Target (HotDog ACOT-type domain-containing protein from Bifidobacterium): MTESIYKVHIGDFFVEPRMLNHLRITHGGAMIRECDSALGLLAEKYVNGRVLTVSIRDFSFKQRTHVGDRIDFEVTMIATSTHTMTFYVNVLMLGFGRQPVTVGEGVFVFIAVDENFNPSPVPALEVHSSDQEKFIRAVRKRYGLSLDDVAAA

Starting nanobody (numbered sequentially, not by an antibody scheme): QVQLQESGGGLEQAGDSLRLSCAASGLTDSVVLEGWFRQAPGKEREFVAYISLSFDRPYYTNSVKGRFTISRDNAKNTVYLQMNSLKPEDTAVYYCARLELYLRGGVYEPIYYWGQGTQVTVSS

Backbone model:
């Protein structure tokens, strides 16, 4: 029933002029907004319901991006609670004939809610491979999250 | 401790306007949502409007779309609900609400905080 969310790609767009800051490089807030929108749709699908962004933690950008750069968001669900989902995001810049380059990363937390904005259930994270397990453990350790209950099913 | 204080309620005629305020104290950085709920006599509390702290994006229940506007003054840590074109069915106690998450035991847990409510009455 529950799909594995491990290195799923949810972006694929070109940086547009409206995303630039006054120095004509991509505004960090604009990138975060694009990621939140795309990730929100993924989270809504996962819970089959309404979600809200709770927190965006430790989002950092490692390289500048400019108009015409092709951006992709690679996401992994790294934790769930009864009502929340925690995603790790790797922001990739795609090059023609080149390997993707990480230009940023961060963590998003979403909460599932019903029509009255009360917390609603979230399907528990399922780990389906040792590669996924190792990745989740490494990321959780980096962000100070619990390492309990990561083992593959 | 988070405390929420509503103000601005009152008695109005249909078609009039009213602005509610919600001042918050004891803030944390974990706020998900600030907004307004209402409860009419004999009915369940219902969602009216909220605004996401992360993106200042408002959401409204269908019956108030186009008439009510939620906004936030970050400097004053205050959320406003501008209620235009009031109708008798808007009569209710209006509650300010804040949803926060705590990181506890390595997982995020939600908590709602509520104000004490302010009465809005709209006569026909």

All structures and binding outcomes here were computed, and none was measured experimentally.

## Candidate 1: L101N

L101N in CDR3 left predicted affinity about the same, so the starting design remained the incumbent. Leu101 had rested against target Val54 and Val109, whereas the polar asparagine reached only Val54. Binder Pro110 meanwhile picked up target Thr84, which may have offset the loss.

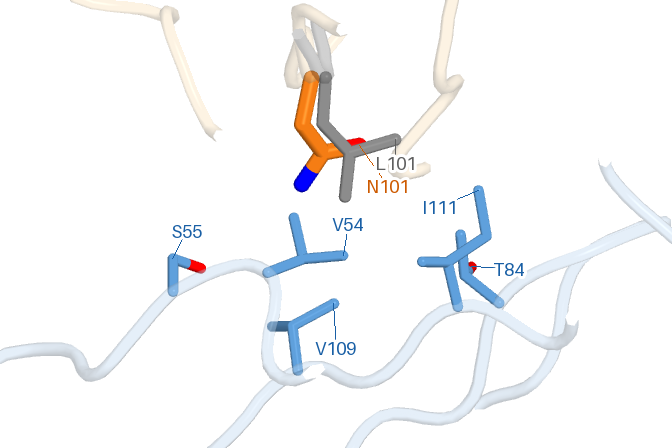
L101N near target Val54 and Val109, with the old side chain in gray, the new one in orange and target residues in blue. Here and below, any dashes link polar atoms that lie close in one sampled model; the discussion ignores those that don't recur across predictions.

## Candidate 2: S30Y and G105L

With S30Y in CDR1 and G105L in CDR3, predicted affinity fell. Ser30 had made no consistent target contact, and Gly105 had only grazed target Ser146. Both mutations added bulk, but the complex could not be modelled reliably, leaving the cause unclear.

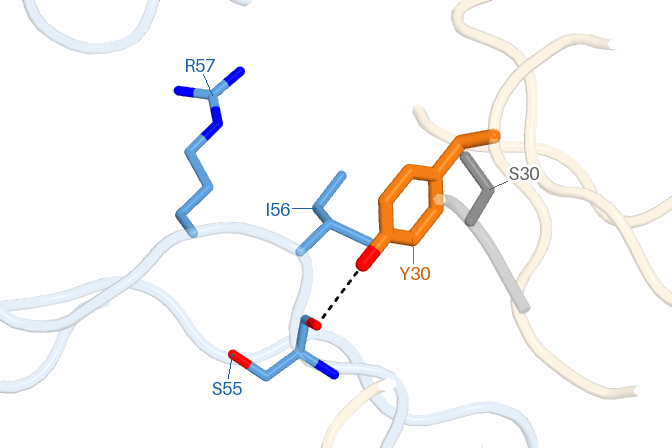
S30Y with target Ser55, Ile56 and Arg57.

## Candidate 3: Y50T and Y112G

Pairing Y50T in CDR2 with Y112G in CDR3 was predicted to destabilize the complex. Tyr50 had lain against target Leu52 and Phe117, while Tyr112 had contacted target Phe117 and Pro119 and hydrogen-bonded to the Phe117 backbone. No dependable binding mode emerged. Removing aromatic surface around Phe117 plausibly hurt, although either mutation could have been responsible.

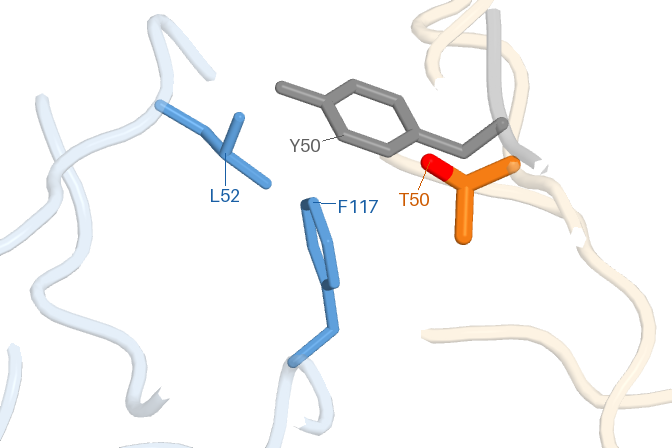
Y50T beside target Leu52 and Phe117.

## Candidate 4: V107R and Y112D

The CDR3 mutations V107R and Y112D were expected to reduce affinity. Val107 had merely brushed target Ser81, whereas Tyr112 had sat against target Phe117 and Pro119. A carboxylate may have suited those nonpolar rings poorly, but the binder's placement was uncertain and the arginine could also have contributed.

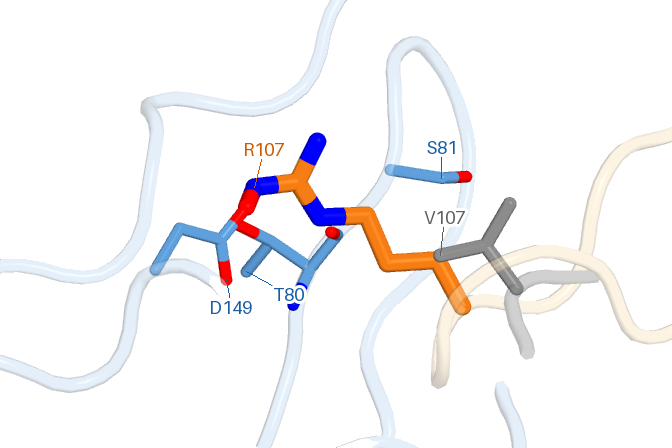
V107R with target Thr80, Ser81 and Asp149.

## Candidate 5: G105N and Y108K

G105N and Y108K, both in CDR3, made predicted affinity fall sharply. Gly105 had been peripheral, but Tyr108 had leaned on target Val109 and hydrogen-bonded to target Arg57, with backbone bonds to target Ser81 and Thr84. Lysine may have been repelled by that arginine, though there was no trustworthy structure to check and the mutations were not separated.

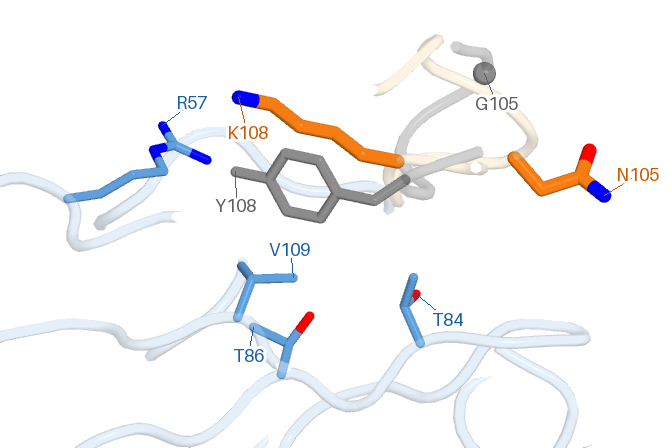
Y108K and G105N with target Arg57, Thr84, Thr86 and Val109.

## Candidate 6: G106E

Predicted affinity was lower with G106E in CDR3. Gly106 had lightly touched Leu145 and Ser146 in a target loop. The mutant could not be placed with confidence, so I could only infer that the position needed glycine's flexibility or had little tolerance for a larger, charged side chain.

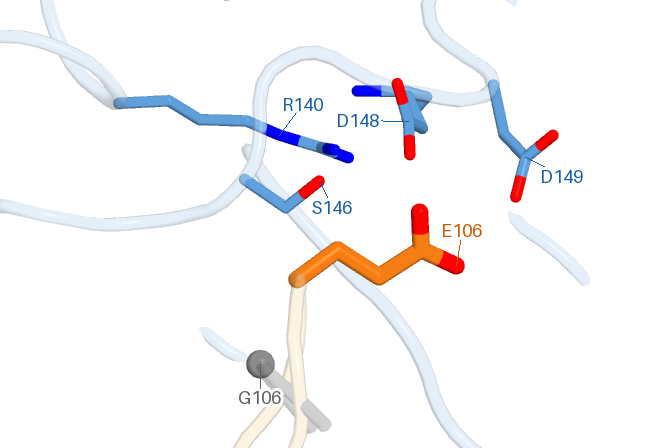
G106E with target Arg140, Ser146, Asp148 and Asp149.

## Candidate 7: L103P and G105L

Together, L103P and G105L in CDR3 were predicted to destabilize the complex. The original residues had only skimmed target Leu145 and Ser146, respectively, and the mutant gave no reliable model, so contacts explained little. Adding proline and removing glycine both restrict a backbone, which might have distorted the loop.

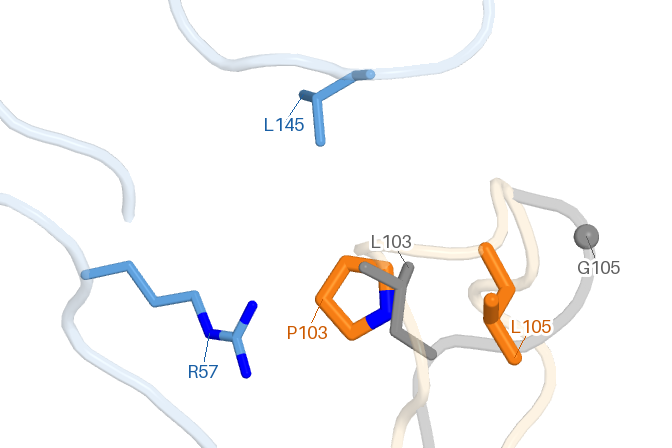
L103P and G105L with target Arg57 and Leu145.

## Candidate 8: P110L

P110L in CDR3 was expected to enhance affinity greatly, and this candidate became the incumbent. Proline had contacted target His83 and Ile111. Leucine kept both and extended to target Thr84 and Pro119, suggesting that its longer, branched side chain filled the space better. Elsewhere, binder Leu103 settled against target Leu145, while binder Leu101 lost target Val54.

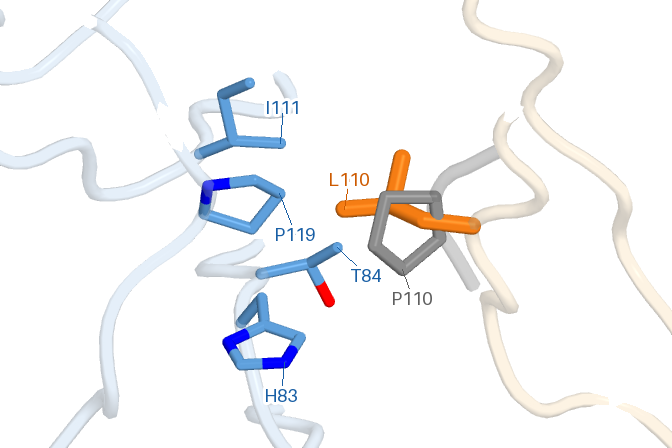
P110L among target His83, Thr84, Ile111 and Pro119.

## Candidate 9: S54I and Y108D

Predicted affinity fell when S54I in CDR2 was combined with Y108D in CDR3. Ile54 gained packing against target Thr53 and Val54. Asp108 formed hydrogen bonds along target Ser81 to His83, but gave up tyrosine's bond to target Arg57 and its packing against target Thr84, Val109 and Leu145. Binder Gly106 also lost its backbone bond to target Ser146. Losing the ring probably outweighed the new contacts, though neither mutation was tested alone.

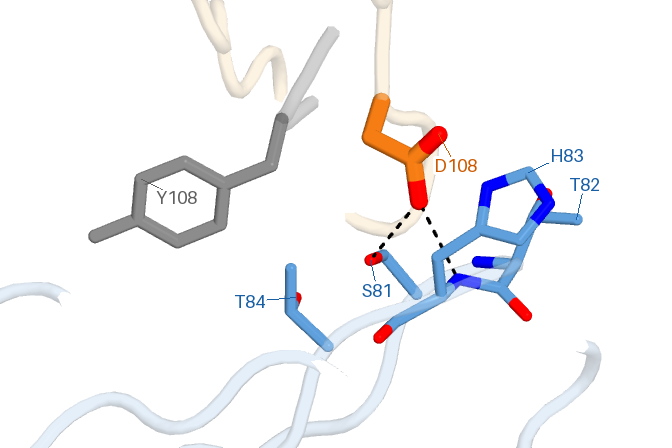
Y108D with target Ser81, Thr82, His83 and Thr84, the old binder superimposed on the new pose.

## Candidate 10: S54I and P58T

With S54I and P58T, both in CDR2, predicted affinity rose, and the pair was carried forward. Where serine had hardly reached the target, Ile54 lay along the target strand from Thr53 to Ile56, although binder Phe55 lost Thr53. Position 58 made no lasting contact before or after. The added hydrophobic packing was a plausible explanation, but an indirect effect of P58T remained possible.

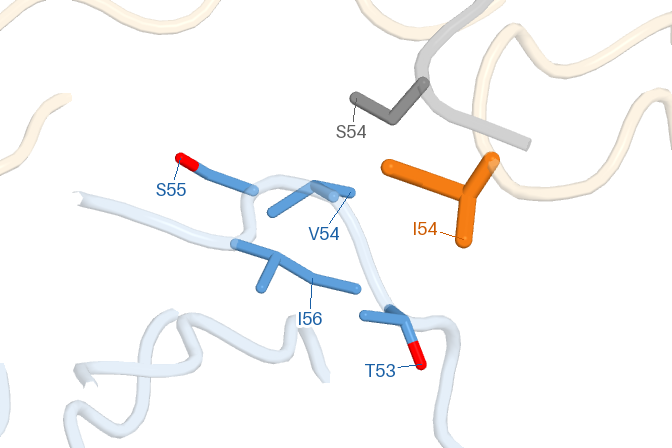
S54I alongside target Thr53, Val54, Ser55 and Ile56.

## Candidate 11: G105A

G105A in CDR3 made no appreciable difference to predicted affinity and was not kept. Like glycine, alanine only grazed target Ser146, so a methyl group appeared to fit without adding anything useful.

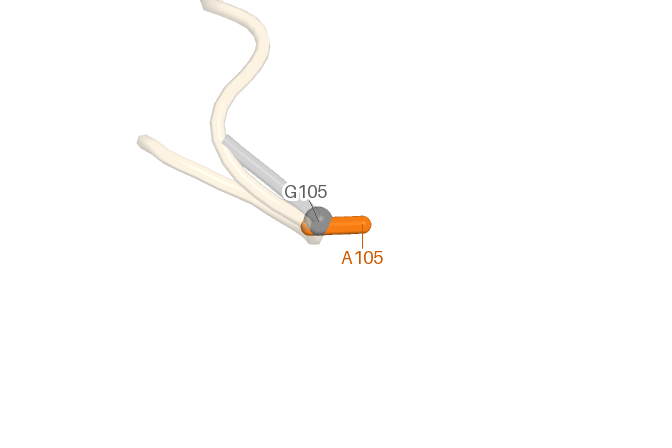
G105A, with no target residue close enough to draw.

## Candidate 12: Y108K

On its own, Y108K in CDR3 was predicted to destabilize the complex severely. Lysine made backbone hydrogen bonds to target Ser81 and Thr84, but placed a positive charge beside target Arg57, previously tyrosine's hydrogen-bond partner. The ring's packing against target Thr84, Val109 and Leu145 disappeared, as did backbone bonds from framework Arg45 and Phe47 to target Asn116. Repulsion and lost packing probably both mattered, and this mutation could have accounted for the drop in candidate 5.

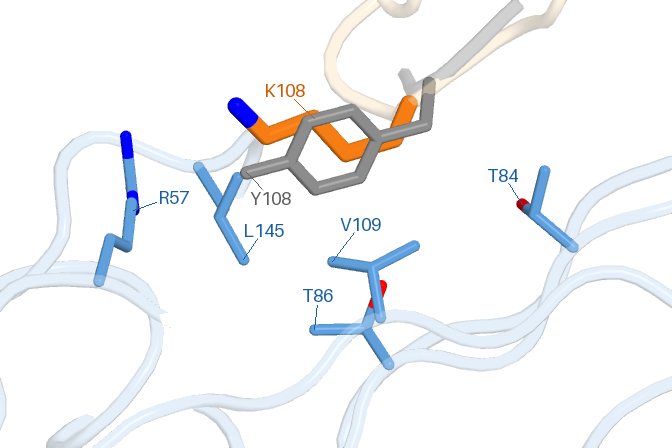
Y108K with target Arg57, Thr84, Val109 and Leu145.

## Candidate 13: E100D

Predicted affinity held steady with E100D in CDR3, and the incumbent stayed. Neither acid consistently engaged the target, which likely explained why shortening the side chain mattered so little.

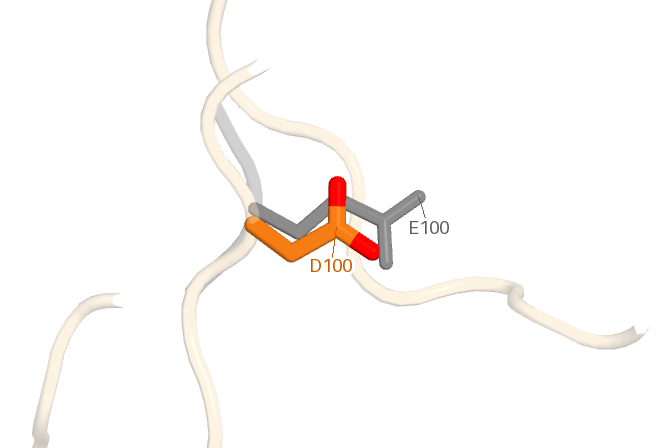
E100D, with no target residue within drawing distance.

## Candidate 14: L53R and Y112Q

L53R in CDR2 plus Y112Q in CDR3 was predicted to stabilize the complex, giving a new incumbent. The contacts did not explain the gain. Binder position 53 had no regular partner in either form, Gln112 only brushed the target Pro119 that tyrosine had rested on, and binder Leu110 lost target His83. Tyr112 had already lost its contacts with target Phe117, which may have made it easier to replace than in the starting design.

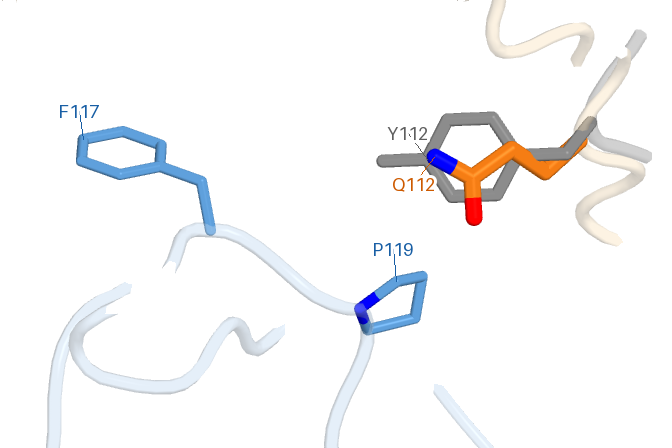
Y112Q near target Phe117 and Pro119.

## Candidate 15: I54V and L110I

I54V in CDR2 and L110I in CDR3 left predicted affinity essentially unchanged and were not adopted. The binder's new valine still covered target Thr53 to Ile56, while Ile110 kept target Pro119 and traded target Ile111 for His83. Both sites seemed to accept a similar branched hydrophobic residue, at least in combination.

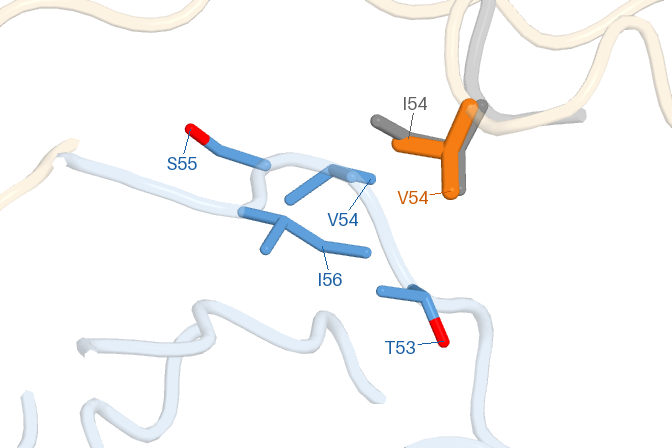
Binder I54V beside target Thr53, Val54, Ser55 and Ile56.

## Candidate 16: Y108F

After Y108F in CDR3, predicted affinity was about the same, so tyrosine stayed. Without the hydroxyl, the hydrogen bond to target Arg57 was gone, but the ring pressed against that arginine and target Thr86, Val109 and Leu145. Set beside the lysine and aspartate variants, this suggested that the aromatic ring mattered more than the side-chain hydrogen bond.

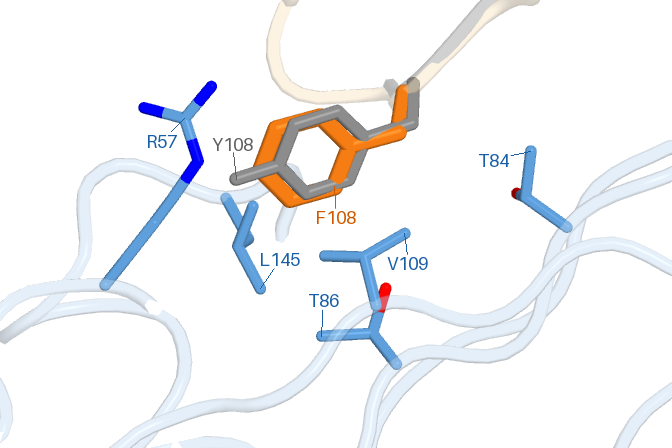
Y108F among target Arg57, Thr86, Val109 and Leu145.

## Candidate 17: V32Y and L33T

The CDR1 pair V32Y and L33T was expected to reduce affinity substantially. Val32 had contacted target Val54 and Leu33 target Leu52, but neither replacement held a steady contact. The framework's backbone bonds to target Asn116 were also lost. Tyrosine may have been too large for this hydrophobic strand surface, or threonine too short and polar.

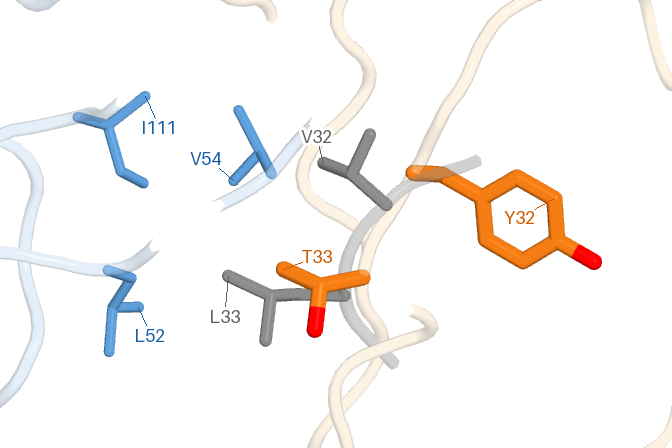
V32Y and L33T with target Leu52, Val54 and Ile111.

## Candidate 18: R57S and V107Y

Combining R57S in CDR2 with V107Y in CDR3 hardly moved predicted affinity, and the incumbent stood. Binder Arg57's salt bridge to target Asp36 vanished, while Tyr107 lay against target Ser81, which valine had scarcely reached. The backbone bond to target Ser146 shifted from binder Gly106 to Gly105. Gains and losses may have cancelled, or neither mutation mattered much.

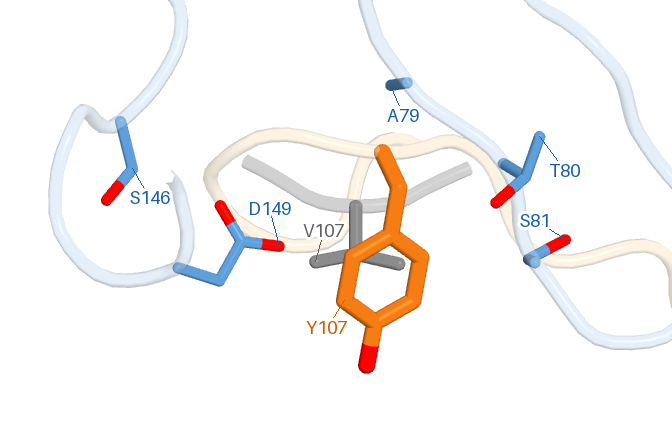
V107Y with target Thr80, Ser81 and Ser146.

## What the predictions favored

The best design was candidate 14, carrying L53R, S54I, P58T, P110L and Y112Q. Its interface was modelled confidently, and its predicted affinity was far higher than the starting nanobody's.

Final sequence: QVQLQESGGGLEQAGDSLRLSCAASGLTDSVVLEGWFRQAPGKEREFVAYISRIFDRTYYTNSVKGRFTISRDNAKNTVYLQMNSLKPEDTAVYYCARLELYLRGGVYELIQYWGQGTQVTVSS

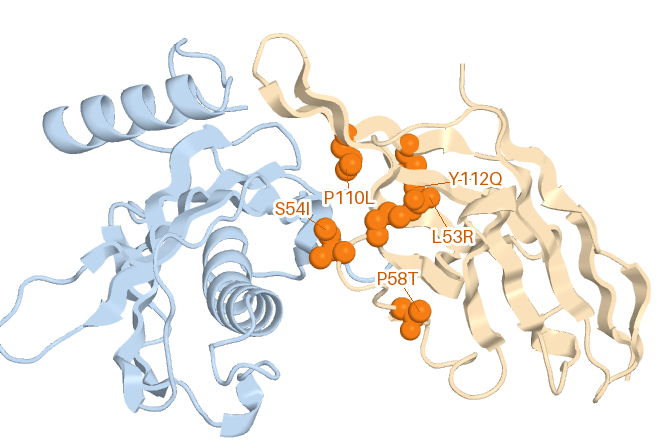
The whole final complex, with the target in pale blue, the binder in pale orange and side chains that differ from the start as orange spheres.

The predictions mainly favored well-fitted hydrophobic side chains. In CDR3, that meant a branched aliphatic residue at 110, facing target Ile111 and Pro119, and an aromatic ring at 108, among target Arg57, Val109 and Leu145. Along the target strand from Leu52 to Ile56, they favored binder Val32, Leu33 and isoleucine or valine at 54. The final model also placed binder Phe55 against the target helix bearing Ile32 and Asp36, and binder Phe47, Tyr50 and Tyr59 around target Phe117, although none of these aromatics was mutated alone.

The predictions argued against a charge at binder position 108, especially a positive one, against glutamate in place of Gly106, and against giving up the aliphatic pair at 32 and 33. Position 105 tolerated alanine, but larger residues appeared there only in double mutants with lower predicted affinity, so keeping it small looked safer.